# Edits to a minibinder against Na(+)-translocating NADH-quinone reductase subunit F

The target is the FAD-binding FR-type domain of Na(+)-translocating NADH-quinone reductase subunit F from Chlamydia muridarum.

Target sequence: ASSWEGTVVSNENVATFIKELVLSVDPARPIPFKPGGYLQITVPSYKTNTSDWKQTMDPQYYSDWETFHLFDKVIDHQSLDANSANKAYSLASYPAELPLIKFNIRIATPPFINKSPDPTIPWGVCSSYIFSLKPGDKVTVSGPYGESFMK

Starting binder sequence: MTKDQYLFKILLEAFDFMPKFKELIEIFVGNKKNKPYMKKQARKYIPEEELEDALELIDKIFADPELVEKLLQ

Predicted starting complex, target first:
């Protein structure tokens, strides 16, 4: 499988728990995927605070995150070994949109206890990394894999 | 299982929502701004012959989120 460096174009919420991640890849190295394929996203070491995710979140979504105490949470994976946490995501875009590729990412929050996230269960490692991404950030993707999304 | 319960289960699976995540589901359907996204996903994943029923169910759920409890039974 091949590897590409994508640059984040946008990473905006499209629903309360879902962001659409849009990456741009080098047009000289188009990714040869078919509709319904998927790529792996490599998770580096990182640290983030869930309140920083507001930068790419329309204010219409803040009230739910405030009500359920989802902001101001520290997620620290600075000890994560590079390439040790890869996750496959289905492409939400067609090859004709290249050099743009898009993904719909759901944040894996901890389960809730009394309308707050359970503090003993970690947030999803890869989805939290993705939610932390801002325009201009670099992301490593690998693939392509599959011709259709299969669960 | 009723037809609506069946369609709701398929919709939840499309969002990677497990039935045990009742609070997340209730938050999601309690915000009407999430309805267009749920319909977009239904059009992508629900077979054509069931799509009209699924879209109607989505409208019902967002109009009356209390239905979620019954649909998860």
């Amino acid at each position: 499988a091949s590897s590409w460096e994508g640059t984040v174009v946008s990473n905006e919420n499209v629903a309360t728990f879902i962001k659409e991640l849009v990456l741009s890849v080098d047009p000289a190295r188009p990714i040869p995927f078919k509709p319904g394929g998927y790529l792996q996203i490599t998770v580096p070491s990182y640290k983030t605070n869930t309140s920083d995710w507001k930068q790419t979140m329309d204010p219409q979504y803040y009230s739910d995150w405030e009500t359920f105490h989802l902001f101001d949470k520290v997620i620290d994976h600075q000890s994560l070994d590079a390439n040790s946490a890869n996750k496959a995501y289905s492409l939400a875009s067609y090859p004709a949109e290249l050099p743009l590729i898009k993904f719909n990412i759901r944040i894996a929050t901890p389960p809730f206890i009394n309308k707050s996230p359970d503090p003993t269960i970690p947030w999803g490692v890869c989805s939290s990394y993705i939610f932390s991404l801002k325009p201009g950030d670099k992301v490593t993707v690998s693939g392509p894999y599959g011709e259709s999304f299969m669960k | 299982m009723t037809k609506d319960q069946y369609l709701f289960k398929i919709l939840l699976e499309a969002f990677d929502f497990m039935p045990k995540f009742k609070e997340l589901i209730e938050i999601f359907v309690g915000n009407k701004k999430n309805k267009p996204y749920m319909k977009k996903q239904a059009r992508k994943y629900i077979p054509e012959e069931e799509l009209e029923d699924a879209l109607e169910l989505i409208d019902k759920i967002f109009a009356d989120p209390e239905l979620v409890e019954k649909l998860l039974q």

All structures and changes in binding described here are computed, not measured.

## Isoleucine 27 to lysine

Compared with the starting design, does changing isoleucine 27 to lysine improve predicted binding?

No, predicted binding declines. Ile27, on the binder's second helix, rests against the target's Phe17, Asp64, Phe68 and Phe112. The mutant cannot be placed reliably, but a charged side chain probably suits this largely aromatic patch poorly.

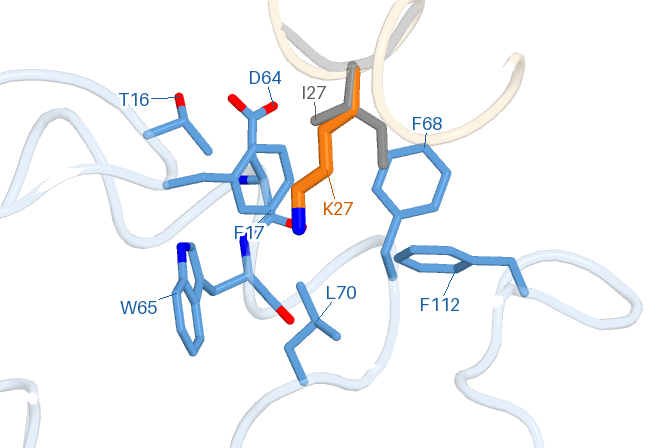
Isoleucine 27 to lysine, overlaid on the earlier pose near target Phe17, Phe68 and Phe112, with the old side chain gray, the new one orange and target residues blue. Dashes in these pictures mark polar contacts in a single prediction; the discussion ignores those that don't recur across predictions.

## Aspartate 16 to proline

Is it true that changing aspartate 16 to proline gives poorer predicted binding than the running best?

Yes, it is expected to bind more weakly. The binder's loop residue Asp16 forms a salt bridge and a backbone hydrogen bond with target Arg106. The mutant's pose is uncertain, but proline lacks both the charge and a backbone NH, and may also distort the loop.

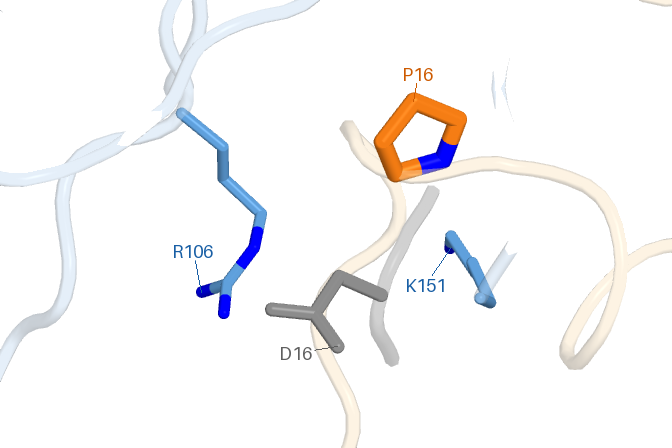
Aspartate 16 to proline, overlaid on the earlier pose near target Arg106 and Lys151.

## Asparagine 31 to lysine

If we change asparagine 31 to lysine, do we lose predicted affinity?

Yes, predicted affinity falls. Asn31, in a binder loop, hydrogen-bonds to target Asp64. Lysine might seem a natural partner for that acid, yet no dependable pose emerges. The site may prefer a short, neutral amide.

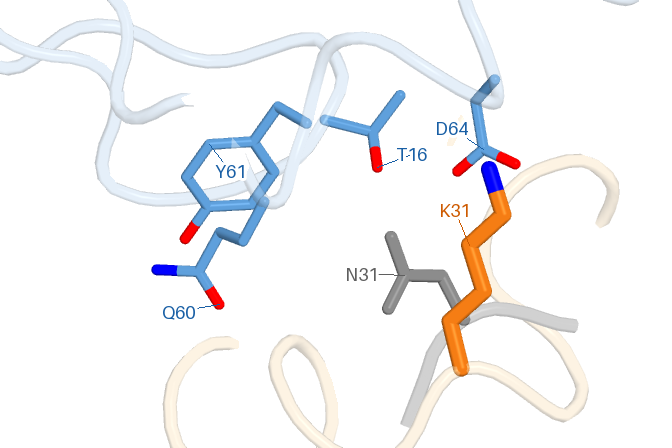
Asparagine 31 to lysine, overlaid on the earlier pose near target Thr16 and Asp64.

## Isoleucine 27 to glutamate, asparagine 31 to lysine, tyrosine 37 to glutamine

Would changing isoleucine 27 to glutamate, asparagine 31 to lysine and tyrosine 37 to glutamine leave predicted binding unaffected?

No, predicted binding drops. Besides altering the binder's Ile27 and Asn31, this mutant removes the third-helix ring that covers target Val14, Ala15 and Ile18. Lost hydrophobic packing is plausible, but the pose is unresolved and the blame cannot be divided.

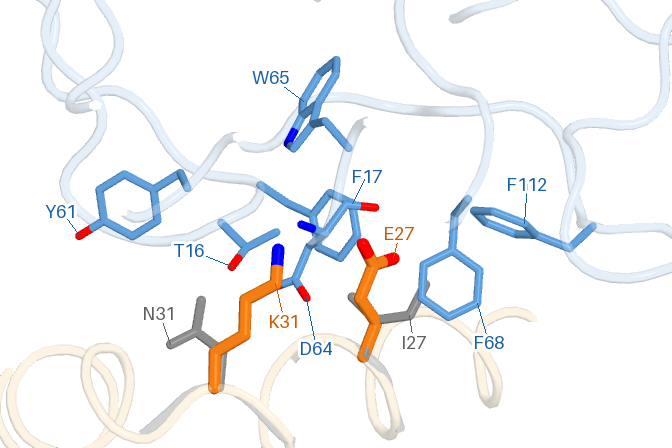
Isoleucine 27 to glutamate and asparagine 31 to lysine, overlaid on the earlier pose near target Phe17, Asp64 and Phe68.

## Tyrosine 37 to alanine

Against the running best, does tyrosine 37 to alanine improve modelled binding?

No, modelled binding weakens. The new contacts are uncertain, but alanine's methyl group is probably too small to replace the ring against target Val14, Ala15 and Ile18.

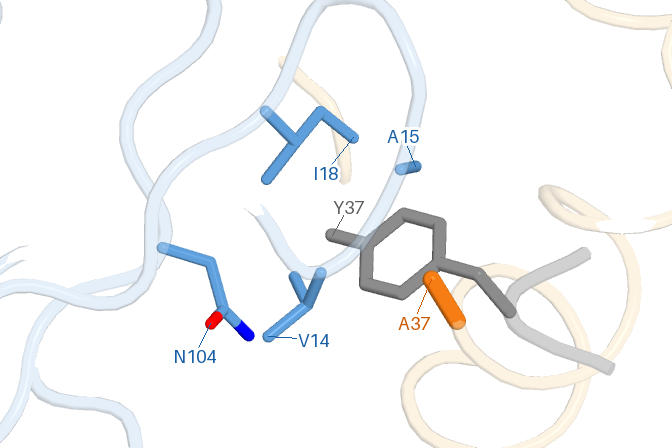
Tyrosine 37 to alanine, with target Val14, Ala15, Ile18 and Asn104.

## Phenylalanine 21 to aspartate

A colleague expects phenylalanine 21 to aspartate to weaken binding. Does the prediction agree?

No, it is predicted to bind more strongly, and becomes the running best. The binder's loop residue Phe21 has no lasting target contact, whereas Asp21 forms a salt bridge with target Arg106, which may explain the gain. Elsewhere, binder Asp16 gives up its own bridge to that arginine, binder Phe28 reaches target Ile18, and binder Tyr37 hydrogen-bonds to target Asn104.

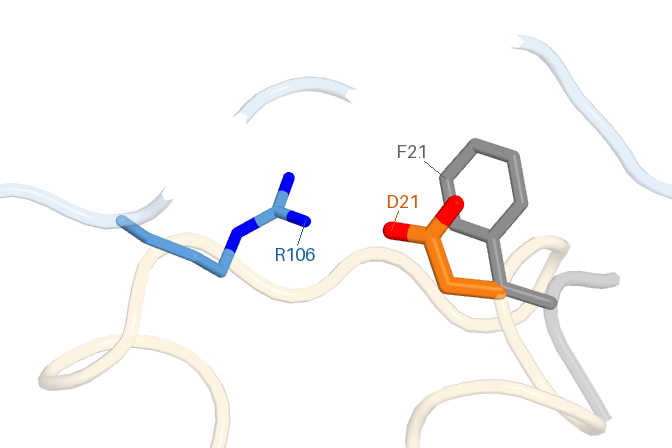
Phenylalanine 21 to aspartate, with target Arg106.

## Asparagine 34 to leucine, glutamine 41 to asparagine, lysine 44 to histidine

If we change asparagine 34 to leucine, glutamine 41 to asparagine and lysine 44 to histidine, do we lose computed affinity?

Yes, computed affinity falls sharply, with no reliable pose. On the binder's third helix, Asn34 touches target Ala15 and hydrogen-bonds to the backbone and side chain of target Thr16. Binder Gln41 only grazes target Asn104, as binder Lys44 does target Leu91 and Ala92. Leucine's inability to keep those hydrogen bonds is the likeliest cause, though this mutant does not isolate it.

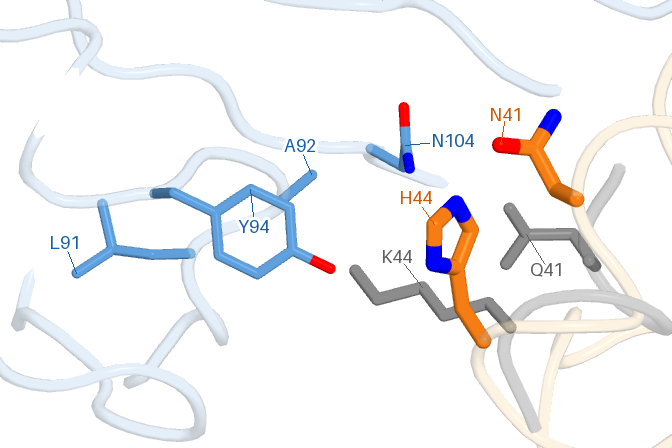
Lysine 44 to histidine and glutamine 41 to asparagine, overlaid on the earlier pose near target Leu91, Ala92 and Asn104.

## Lysine 33 to asparagine

Is it true that lysine 33 to asparagine leaves predicted binding unaffected?

No, predicted binding rises, and the edit is carried forward. Lys33, on the binder's third helix, lies against target Gln60 and Tyr61 and hydrogen-bonds to the former's backbone. Asparagine keeps only the interactions with target Gln60, so the contacts do not explain the gain.

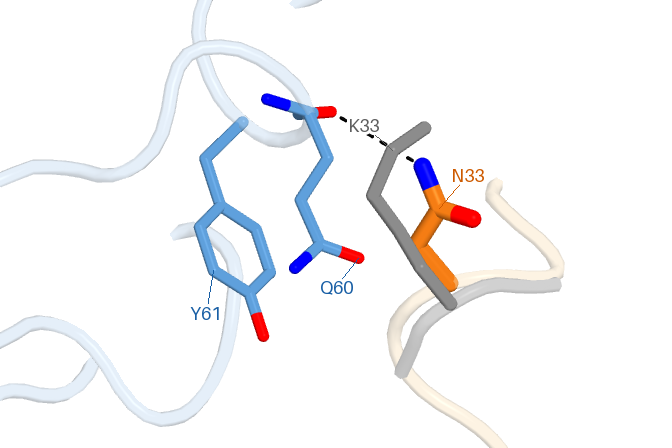
Lysine 33 to asparagine, with target Gln60 and Tyr61.

## Phenylalanine 17 to glutamine

Compared with the running best, does changing the binder's phenylalanine 17 to glutamine improve predicted binding?

Yes, predicted binding improves, making this the running best. In this binder loop, phenylalanine simply leans on target Arg106. Glutamine also reaches target Asn104 and Ile105 and adds hydrogen bonding with the arginine, involving the backbone of each. This apparently outweighs losing binder Asp21's salt bridge and the packing of binder Phe15 and Phe28 against target Ile18.

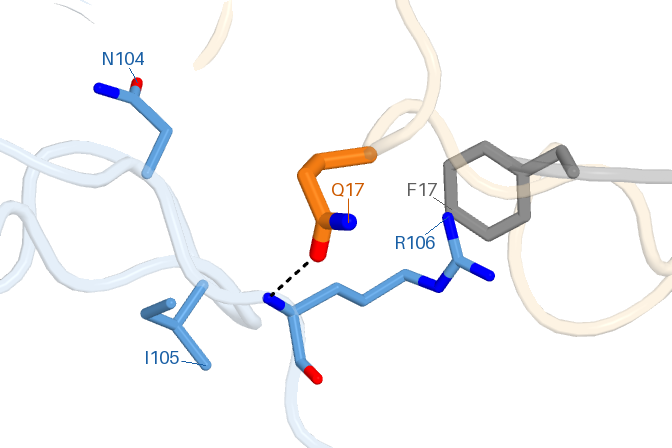
Binder phenylalanine 17 to glutamine, with the old binder overlaid on the new pose near target Asn104, Ile105 and Arg106.

## Phenylalanine 15 to methionine, glutamine 17 to phenylalanine, tyrosine 37 to phenylalanine

Is it true that phenylalanine 15 to methionine, glutamine 17 to phenylalanine and tyrosine 37 to phenylalanine together weaken modelled binding?

No, modelled binding strengthens, and all three edits are kept. Met15, on the binder's first helix, meets target Ile18, where its predecessor has no steady contact. Binder Phe17 returns to touching only target Arg106, and binder Asp21 regains its salt bridge. Binder Phe37 retains tyrosine's packing without the hydrogen bond to target Asn104. No single edit can take the credit.

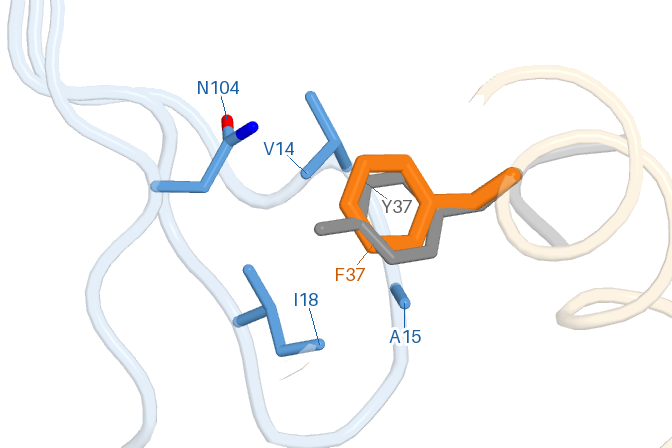
Tyrosine 37 to phenylalanine, with target Val14, Ala15, Ile18 and Asn104.

## Glutamine 41 to isoleucine

Does changing glutamine 41 to isoleucine cost predicted affinity?

No, predicted affinity is about the same, and the running best stands. Either side chain merely brushes target Asn104, which may explain the tolerance. A salt bridge appears between binder Lys40 and target Glu20, without evident benefit.

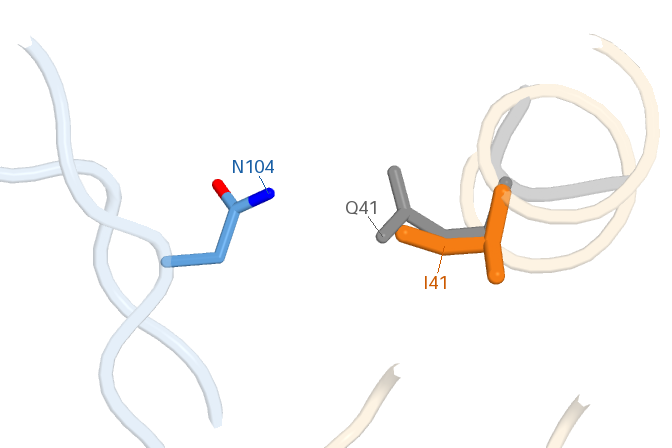
Glutamine 41 to isoleucine, with target Asn104.

## Alanine 14 to tyrosine, phenylalanine 28 to isoleucine, asparagine 34 to threonine

Would alanine 14 to tyrosine, phenylalanine 28 to isoleucine and asparagine 34 to threonine leave computed binding unchanged?

No, computed binding drops steeply, and the mutant's placement is uncertain. Ala14, on the binder's first helix, has no regular target partner, while Phe28, on its second, sits against target Ala15. Threonine may be too short to reproduce binder Asn34's hydrogen bonds to target Thr16, but any of the edits could contribute.

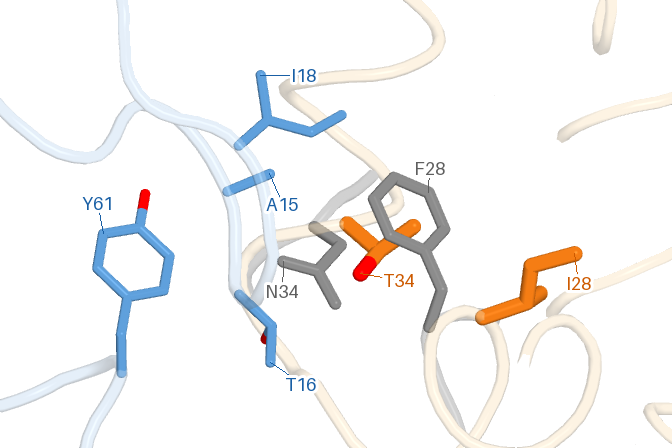
Asparagine 34 to threonine and phenylalanine 28 to isoleucine, overlaid on the earlier pose near target Ala15, Thr16 and Ile18.

## Phenylalanine 37 to lysine

Is phenylalanine 37 to lysine predicted to improve on the running best?

No, predicted binding declines greatly, with no trustworthy pose. The binder's ring covers target Val14, Ala15, Ile18 and Asn104, and lysine would bring a charge to this mostly nonpolar surface. Together with the alanine mutant, this suggests a need for hydrophobic bulk.

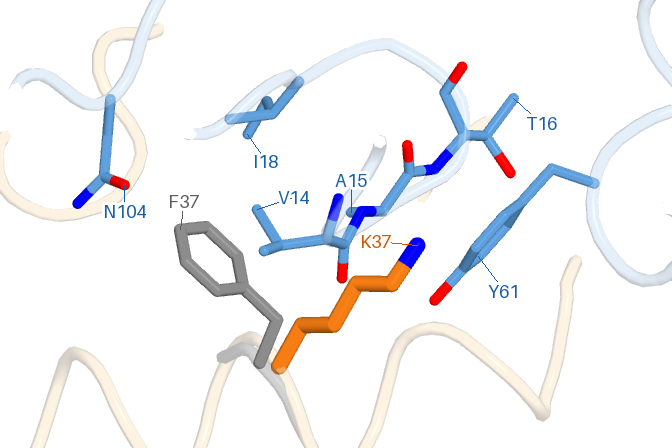
Phenylalanine 37 to lysine, overlaid on the earlier pose near target Val14, Ala15, Ile18 and Asn104.

## Asparagine 33 to lysine

A colleague thinks asparagine 33 to lysine will lower predicted affinity. Does it?

No, predicted binding is comparable, so the binder keeps Asn33. Lysine still touches target Gln60 but loses the hydrogen bond to its backbone. Asparagine's earlier advantage may therefore depend on the surrounding sequence.

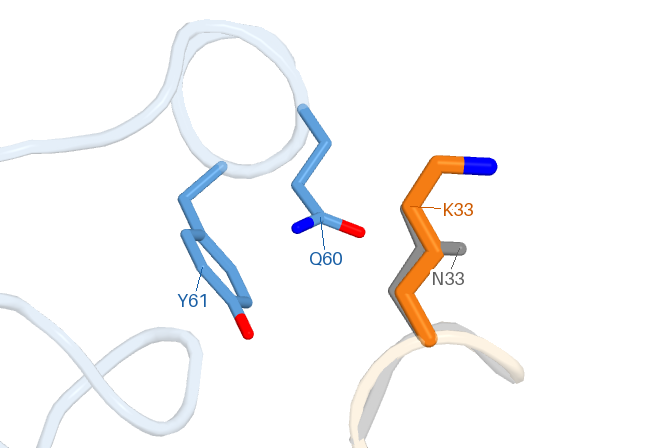
Asparagine 33 to lysine, with target Gln60 and Tyr61.

## Phenylalanine 17 to leucine, isoleucine 27 to proline, tyrosine 45 to arginine

If we change the binder's phenylalanine 17 to leucine, isoleucine 27 to proline and tyrosine 45 to arginine, do we lose modelled affinity?

Yes, modelled affinity falls a long way. Binder Leu17 still meets target Arg106, but binder Pro27 loses target Asp64 and Phe112, and binder Arg45, on the third helix, loses a faint contact with target Met150. The salt bridge to target Arg106 shifts from binder Asp21 to Asp16, while binder Met15 and Asn31 release target Ile18 and Thr16, respectively. Proline may disrupt the second helix, although its effect is not isolated.

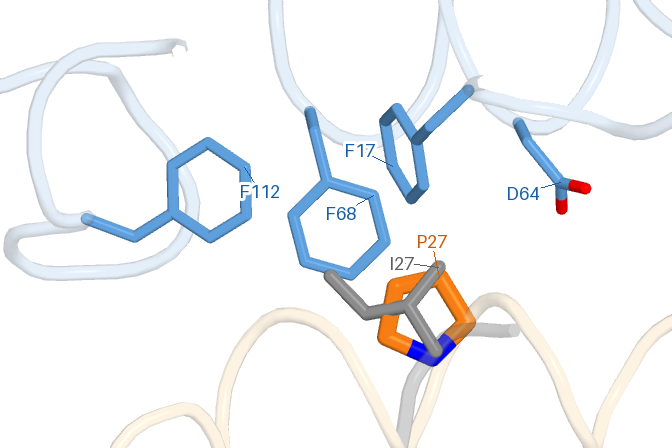
Isoleucine 27 to proline, with target Phe17, Asp64, Phe68 and Phe112.

## Asparagine 31 to arginine

Is it true that asparagine 31 to arginine leaves predicted binding unaffected?

No, predicted binding drops. In the running best, binder Asn31 hydrogen-bonds to target Thr16 and Asp64. Arginine forms a salt bridge with the aspartate but loses the threonine, while binder Asn33 gains a hydrogen bond to target Gln60. As with lysine, a complementary charge seems a poor substitute for the compact amide.

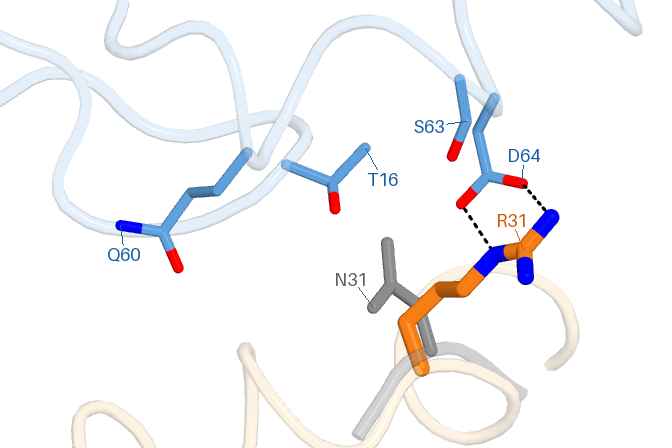
Asparagine 31 to arginine, with target Thr16, Gln60 and Asp64.

## Asparagine 34 to valine

Compared with the running best, does asparagine 34 to valine improve computed binding?

No, computed binding is far weaker, and the mutant has no settled pose. Valine's side chain cannot hydrogen-bond to target Thr16, and its branched shape is less suited to helices. This single edit supports the idea that losing binder Asn34 also harms the leucine and threonine mutants.

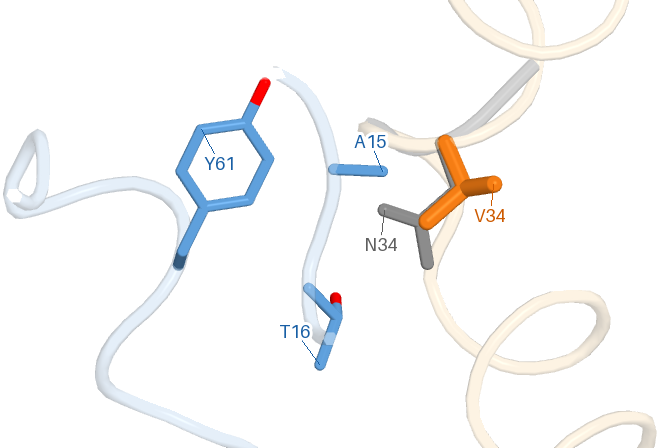
Asparagine 34 to valine, overlaid on the earlier pose near target Ala15, Thr16 and Tyr61.

## The overall best and what the target favors

The best design of the series carries phenylalanine 15 to methionine, phenylalanine 21 to aspartate, lysine 33 to asparagine and tyrosine 37 to phenylalanine. It is predicted to bind far better than the start, with a confidently modelled interface.

Final binder sequence: MTKDQYLFKILLEAMDFMPKDKELIEIFVGNKNNKPFMKKQARKYIPEEELEDALELIDKIFADPELVEKLLQ

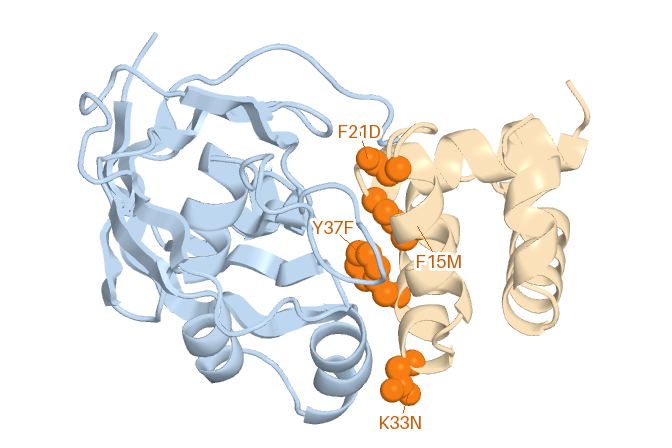
The final complex, with the target pale blue, the binder pale orange and side chains that differ from the start as orange spheres.

The predictions favor hydrophobic side chains over the target's nonpolar patches. Binder Ile27 meets target Phe17, Phe68 and Phe112, with binder Leu24 alongside, and an aromatic ring at binder position 37 covers target Val14, Ala15 and Ile18, helped by binder Met15 and Phe28.

They also favor short polar side chains: asparagine at binder position 34 for target Thr16, asparagine at 31 for target Thr16 and Asp64, and aspartate at 21 for target Arg106, which binder Asp16 and Phe17 also engage. Binder position 17 accepts glutamine too, and positions 33 and 41 show some latitude.

Within the binder, the predictions argue against replacing Asn34, putting lysine or alanine at 37, placing a charge at 27, using long basic side chains at 31, or introducing proline at 16 and probably at 27.